# Side chains at the BtrW interface

A leucine sits at the heart of this site on the serine/threonine-protein kinase BtrW from Planctomycetota, on a helix that also presents an aspartate and a glutamate. A 64-residue minibinder lays two helices against it. All structures and binding effects described here are computed, not measured.

Target: MMWSEQAPISLRIFSLPAQLPVVRAAVEKTCELLGFDDQTTGQVVLSVDEALTNIIKHAYKSACDRPIEIELSVLETEALPALRISLRDYGCWVDPSLIRSRDLHDIRPGGLGVHIMKNCMDSVDYRQADGGGTLLTMTKNLPVQAREA

Starting binder: NISPELYRTLKQDHKTLQPVFKNILIEFGIEPTPELVRELVRNQLFSMFDFDGPEEIDEFMASV

Predicted structure:
Amino acid sequence: MMWSEQAPISLRIFSLPAQLPVVRAAVEKTCELLGFDDQTTGQVVLSVDEALTNIIKHAYKSACDRPIEIELSVLETEALPALRISLRDYGCWVDPSLIRSRDLHDIRPGGLGVHIMKNCMDSVDYRQADGGGTLLTMTKNLPVQAREA
Amino acid sequence: NISPELYRTLKQDHKTLQPVFKNILIEFGIEPTPELVRELVRNQLFSMFDFDGPEEIDEFMASV
Repeated sequence: MMWSEQAPISLRIFSLPAQLPVVRAAVEKTCELLGFDDQTTGQVVLSVDEALTNIIKHAYKSACDRPIEIELSVLETEALPALRISLRDYGCWVDPSLIRSRDLHDIRPGGLGVHIMKNCMDSVDYRQADGGGTLLTMTKNLPVQAREA
Repeated sequence: NISPELYRTLKQDHKTLQPVFKNILIEFGIEPTPELVRELVRNQLFSMFDFDGPEEIDEFMASV
């Protein structure tokens, strides 16, 4: 495995919706290179889509000129190495338990966005970032074949 | 019409969201009928991609 926490891929974009497909493509390619199958790649991409749109709509109130910082790395410190994806914004902290999802029936507290990410990823963690904003960290365990490389 | 890039993204997320919403409904003790899953997927995509109105998302949903 050539990837590590000490050699991450870092992207900085603005909160401009036209730039989101570039992030999606980078994440999709990263999943391909790490050996994820199509279904797992779709789960990771969907989680990033949800996270990015939440930042734009809720943290930045649809402003299109605010920074979003993305980091892709591989965690190798545990028995189950994982792809780590972090997203940092500089908006207002929004407690994920209070985020209202776009559901038809308001099915559950905390909304559907967090449920979607937790269904897709192996871990999801929101923290208030030092210096303001939110740091979202998600992981997805690498497939067994990638571990043998 | 929906741009080719948006259509590709919608197709990918639509495919992934279907089993995700089935799982969520089961966790809540709600029957995951095809009709309910379809509506939840539509509403999620509508919210995620900030459509100006329902016409584009309804056209996409009719195509899948």

That leucine is the target's Leu46, and its acidic neighbors are Asp49 and Glu50. Each trial changes the binder and is compared with the working design, the best one so far.

## The first helix and the acidic patch

Trial 1 is Gln12Val, and the predicted interface is far less stable. Binder Gln12 only grazes the target's Glu28, Gly42 and Val45, yet the variant has no reliable bound pose. Such light contacts do not explain the loss, though valine's branching near the backbone may suit this helical position poorly.

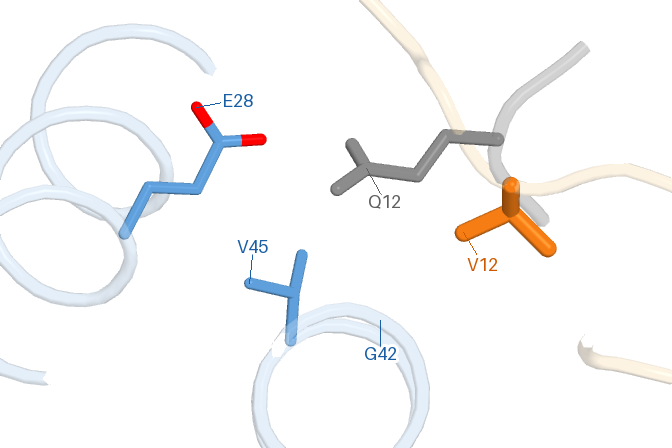
Gln12Val beside the target's Glu28, Gly42 and Val45, with the old side chain gray, the new one orange and target residues blue. The close-ups each come from a single predicted structure, whose polar contacts are dashed; a bond that most other predictions lack is treated as absent in the text.

Trial 2 is Glu5Lys, whose engagement with the target is expected to remain steady. The glutamate rests on the target's Pro21, while the lysine finds no lasting partner, so this contact seems dispensable. The working design keeps Glu5.

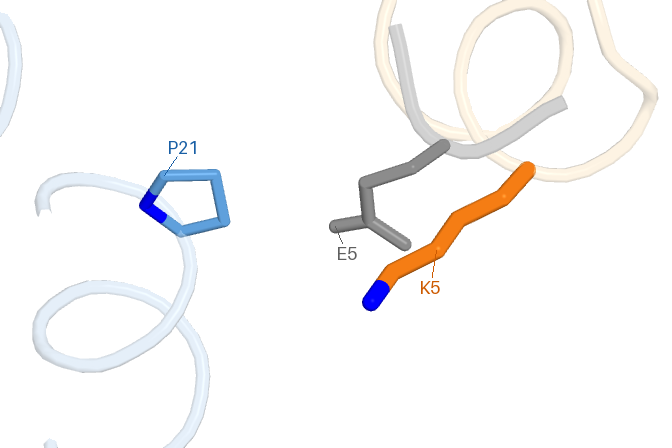
Glu5Lys near the target's Pro21.

In trial 3, Asp13Tyr/Met48Glu, predicted binding is roughly preserved. Tyrosine removes a negative charge near the target's Asp49, hydrogen-bonds to it, and packs against it, Val45 and Leu46. Binder Glu48, however, trades methionine's packing for a like charge beside the target's Asp49 and Glu50. A gain and a loss may cancel, and neither change is kept.

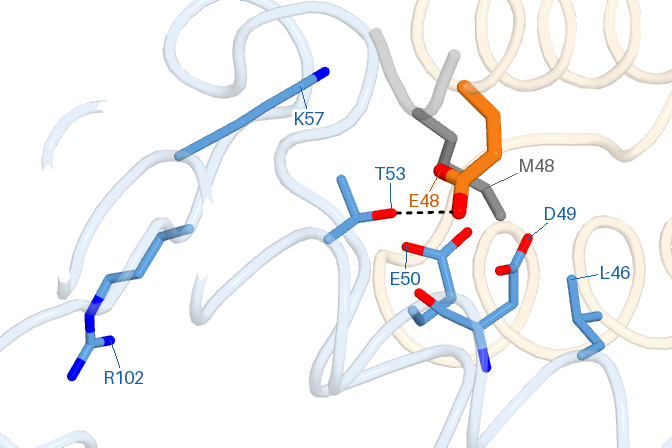
Met48Glu near the target's Leu46, Asp49 and Glu50.

## The surface around the target's Ile116

After Val20Gln in trial 4, the modelled interface is much less stable. Valine fits against the target's Ile116 and Asn119, whereas glutamine lies against Cys120 instead. A longer, polar side chain probably sits badly in this partly hydrophobic spot.

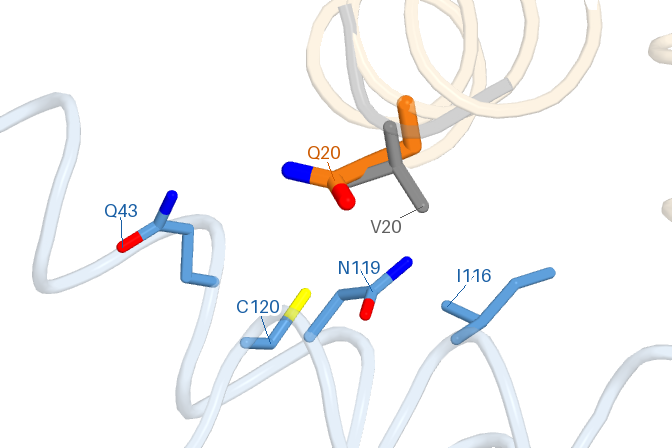
Val20Gln among the target's Ile116, Asn119 and Cys120.

With Phe21Ser in trial 5, predicted engagement fades. The ring covers the target's Leu112 and Ile116, and serine holds on to neither. The cost likely comes from uncovering these hydrophobic side chains.

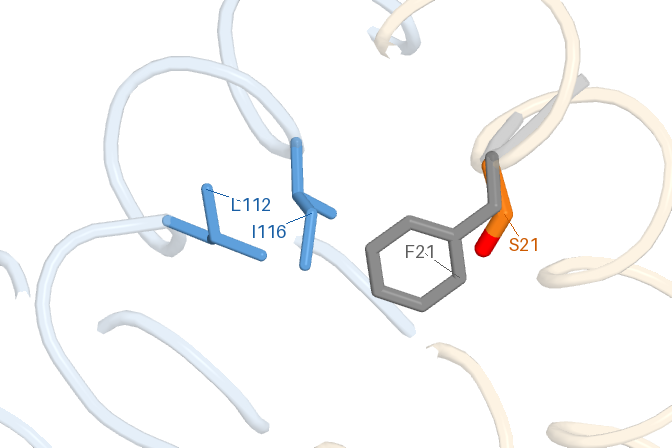
Phe21Ser facing the target's Leu112 and Ile116.

Trial 6 is Leu17Phe/Met48Asn, and computed binding is diminished. Binder Phe17 meets the same target residues as leucine, Leu46 and Ile116. Binder Asn48 hydrogen-bonds to the target's Glu50 but gives up packing on Leu46 and Asp49. The polar bond may not repay that loss, or the ring may fit less well.

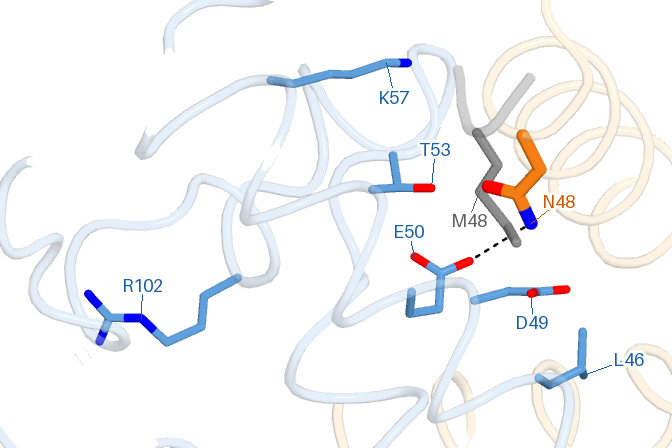
Met48Asn near the target's Leu46, Asp49 and Glu50.

## The target's Lys57 and the first helix's contacts

Trial 7 is Ser47Tyr, and the predicted interface is more stable. Serine offers only a backbone hydrogen bond to the target's Lys57. Tyrosine keeps it, packs against the target's Thr53, Lys57, Pro109 and Gly110, and hydrogen-bonds to Asn54 and His58. A ring with a polar tip appears well matched to this space between helix and loop. The change enters the working design.

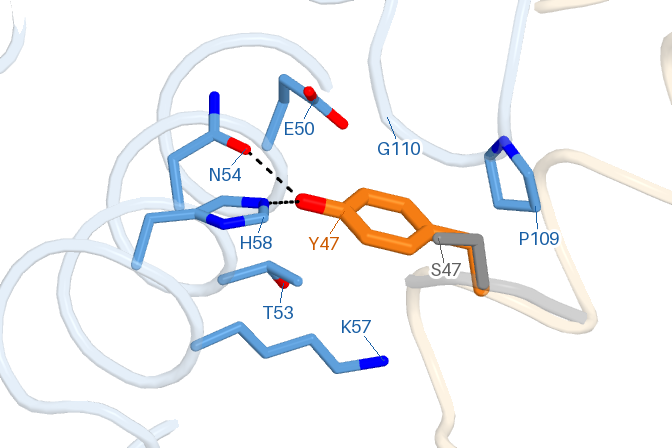
Ser47Tyr among the target's Thr53, Asn54, Lys57, His58, Pro109 and Gly110.

In trial 8, Arg8Ala/Asp13Glu/Thr16Gln, engagement is expected to weaken. Alanine drops a faint contact with the target's Glu28. Binder Glu13 loses aspartate's salt bridge to the target's Arg24 while staying close to the like-charged Asp49. Binder Gln16 reaches the backbone of the target's Gln39 but leaves Gln43 and Leu46. Any of these losses could contribute.

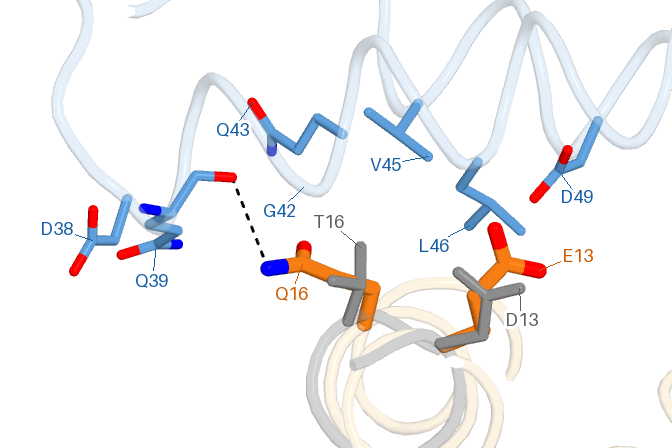
Thr16Gln and Asp13Glu near the target's Gln39, Gly42, Gln43, Leu46 and Asp49.

Trial 9 is Gln12Met/Val20Ala, with modelled binding about the same. Methionine exchanges a hydrogen bond to the target's Arg24 for packing on Glu28, Gly42 and Val45. Alanine leaves the target's Ile116 and only brushes Asn119. The pair is not kept, but it suggests that position 20 can shrink and that hydrophobicity alone does not explain the Gln12Val result.

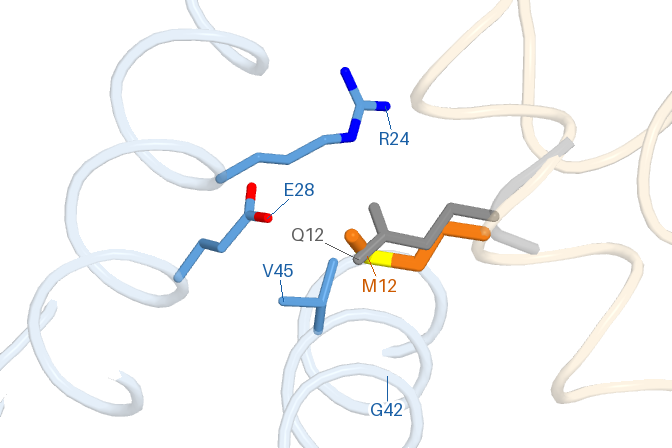
Gln12Met near the target's Arg24, Glu28, Gly42 and Val45.

## The target's long loop and flanking helices

After Ile24Trp in trial 10, the computed interface is far less stable. Isoleucine nestles against the target's His115 and Ile116, and with tryptophan no convincing pose emerges. The double ring is probably too large for the space.

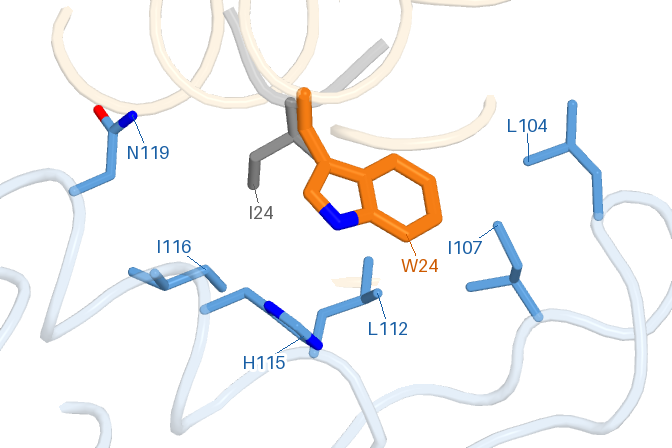
Ile24Trp near the target's Leu112, His115 and Ile116.

With Leu17Val/Phe21Val/Tyr47Met in trial 11, predicted engagement falls sharply. Binder Val17 still meets the target's Leu46, but binder Val21 loses Ile116 and scarcely reaches Leu112. Methionine retains only the backbone bond to the target's Lys57 and packing on Gly110. Removing both aromatic rings plausibly strips too much packing, though their shares cannot be separated.

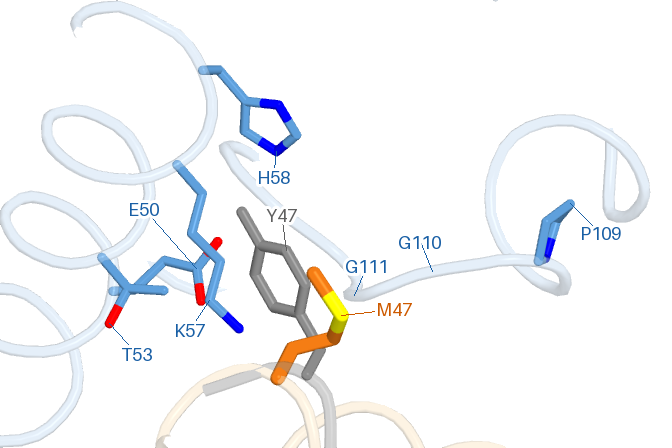
Tyr47Met near the target's Lys57, His58, Pro109 and Gly110.

Trial 12 is Ile30Glu/Glu39Arg, and predicted binding is enhanced. In the binder's loop, glutamate leans on the target's Leu104 as isoleucine does. On the second helix, Glu39 has no steady partner, whereas arginine hydrogen-bonds to the target's His105. That added link may help, but neither change is tested alone. Both join the working design.

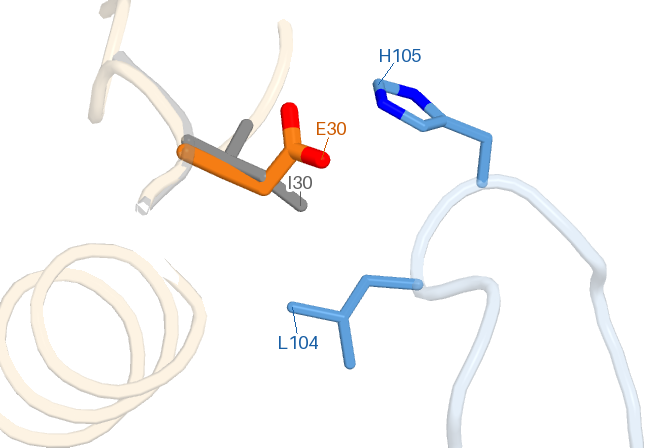
Ile30Glu beside the target's Leu104 and His105.

After Asn23Ser/Tyr47Gln in trial 13, the modelled interface is much less stable. Serine preserves the hydrogen bond to the target's Asn119. Glutamine keeps the backbone bond to the target's Lys57 and touches Pro109, but loses the remaining packing and the bonds to Asn54 and His58. The missing tyrosine is the likelier cause.

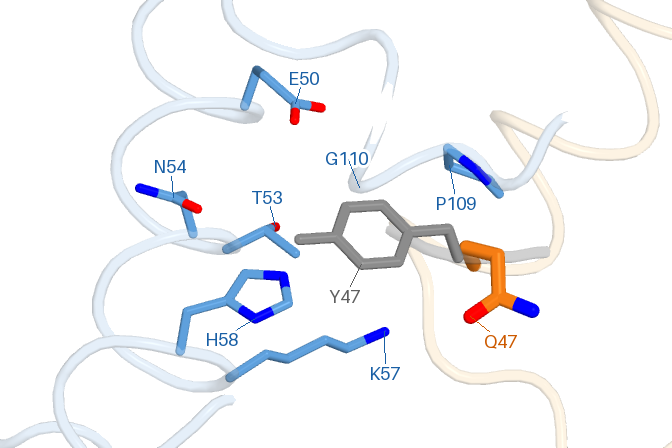
Tyr47Gln among the target's Asn54, Lys57, His58 and Pro109.

In trial 14, Val20Leu/Asn23Val, expected engagement drops steeply. The original pair packs on the target's Ile116 and Asn119 and hydrogen-bonds to the latter, while the variant yields no dependable pose. Crowding at position 20 would agree with the glutamine and alanine results, although Val23 also removes a polar side chain.

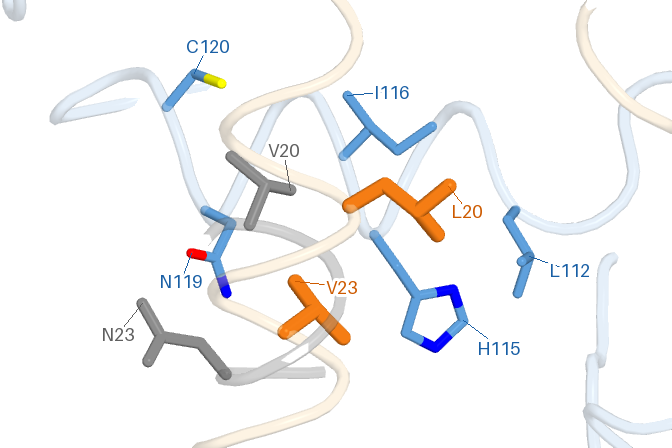
Val20Leu/Asn23Val laid onto the earlier design's pose, near the target's Ile116, Asn119 and Cys120.

Trial 15 is Phe28Val/Leu40Ile/Met48Phe, and computed binding is greatly diminished. Valine loses the ring's packing on the target's Leu104 and hardly meets His115. Position 40 swaps a glancing contact with the target's Leu104 for one with Leu112, and binder Phe48 adds the target's Glu50 to methionine's partners. The pose shifts, and binder Leu17 and Val20 come off the target's Ile116. Lost bulk at 28 or added bulk at 48 could be responsible.

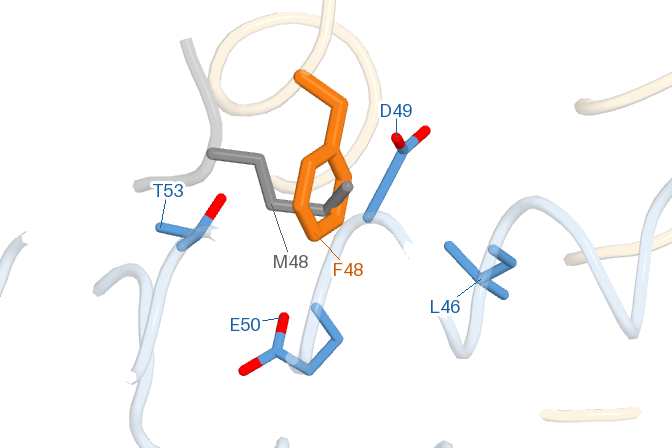
Met48Phe against the target's Leu46, Asp49 and Glu50.

After Asn23Leu/Phe28Gln in trial 16, the predicted interface is far less stable. Leucine cannot make asparagine's hydrogen bond to the target's Asn119, and glutamine stays on the target's Leu104 but loses His115. Together with trial 15, this hints that position 28 needs a ring spanning loop and helix, though neither trial isolates it.

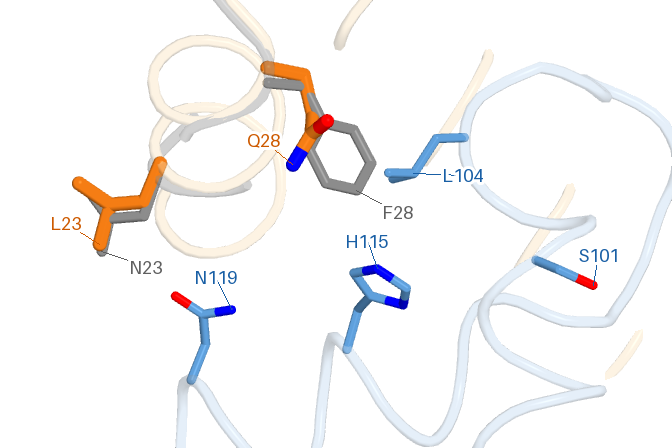
Phe28Gln and Asn23Leu near the target's Leu104, His115 and Asn119.

## The target's Leu46 and the surrounding surface

With Leu17Trp/Gln44Tyr/Tyr47Val in trial 17, modelled engagement fades severely. Tryptophan keeps the target's Leu46 but loses Ile116. Binder Tyr44 preserves glutamine's contacts with the target's Glu50 and Ile116 and adds Leu46. Valine lies against the target's Ile107, Arg108 and Pro109, without the bonds to Asn54 and His58. Extra bulk in the center apparently cannot make up for Tyr47 and may itself disturb the fit.

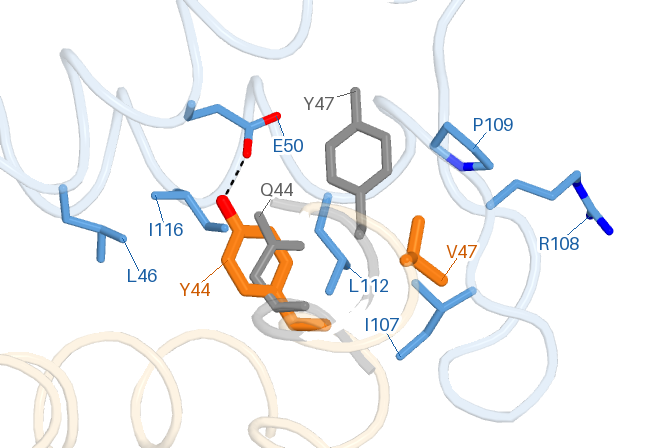
Tyr47Val and Gln44Tyr near the target's Leu46, Glu50, Ile107, Pro109 and Ile116.

Trial 18 is Asp13His/Val20Ala/Leu25Ala, and predicted binding is enhanced. Histidine gives up the salt bridge to the target's Arg24, but replaces repulsion from Asp49 with a hydrogen bond and packs on Val45, Leu46 and Asp49. The alanines barely reach the target's Asn119 and Leu104, respectively. Elsewhere, binder Phe28 gains the target's Arg102 and Asp103, binder Arg8 forms a salt bridge with the target's Glu28, and the hydrogen bonds to Asn119 disappear. Relief of the charge clash is a plausible contributor, but the alanines may also let the helix settle. All three changes are carried forward.

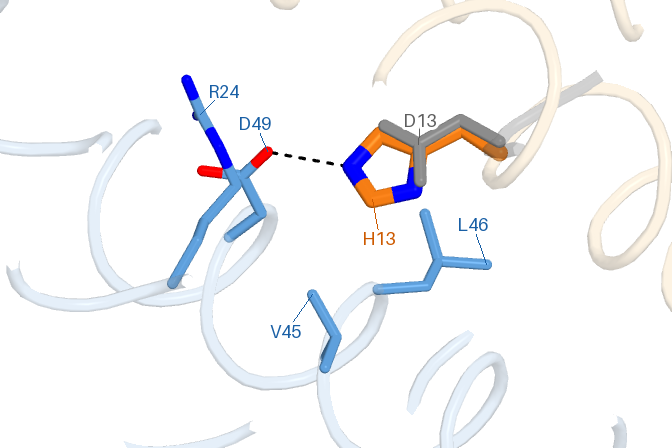
Asp13His among the target's Arg24, Val45, Leu46 and Asp49.

After Ile24Ala/Arg39His in trial 19, the computed interface is less stable. Alanine loses isoleucine's packing on the target's His115 and Ile116. Arginine by now only skims the target's Leu104 and His105, and histidine makes no steady contact, so the gap at position 24 is the more probable cause.

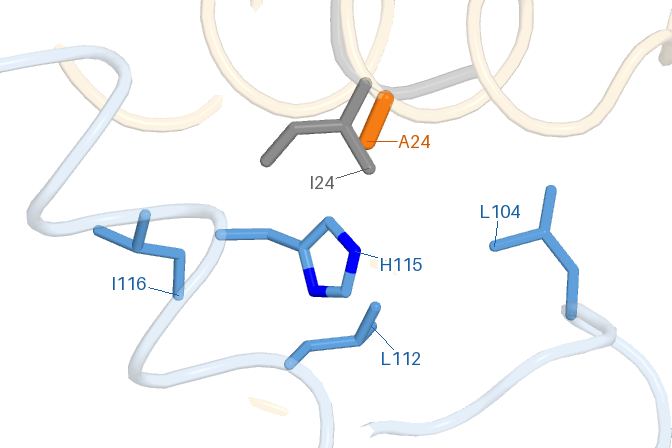
Ile24Ala facing the target's His115 and Ile116.

## The whole interface

The best design comes from trial 18 and carries Asp13His/Val20Ala/Leu25Ala/Ile30Glu/Glu39Arg/Ser47Tyr. It is predicted to bind far better than the starting binder, with a confidently modelled interface.

Final binder: NISPELYRTLKQHHKTLQPAFKNIAIEFGEEPTPELVRRLVRNQLFYMFDFDGPEEIDEFMASV

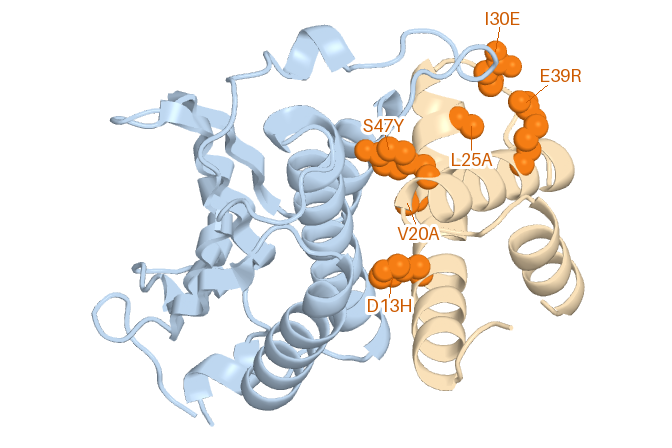
The final complex, with the target pale blue, the binder pale orange and side chains that differ from the start as orange spheres.

The predictions favor tyrosine at binder position 47, packed between the target's Lys57 and Pro109 and hydrogen-bonded to Asn54 and His58. It is the only improvement isolated by a single change, and every variant replacing it fares far worse, albeit with other changes alongside.

They also favor a closely fitted hydrophobic center: binder Leu17, Phe21 and Ile24 over the target's Leu46, Leu112, His115 and Ile116, with binder Phe28 reaching the loop at Ser101 to Leu104. Position 24 appears to need a medium-sized side chain, and position 20 a small one.

At the acidic patch, the favored arrangement has binder His13 and Gln44 hydrogen-bonding to the target's Asp49 and Glu50, respectively, with flexible binder Met48 packed alongside. The Glu30/Arg39 pair helps as a unit, and in the final model it is binder Glu30 that bonds to the target's His105, despite lying near the like-charged Asp103.

The models argue against valine at binder position 12, long side chains at 20, tryptophan at 24 and small replacements for Phe21. More tentatively, they discourage giving up Phe28 or placing acidic side chains opposite the target's Asp49 and Glu50.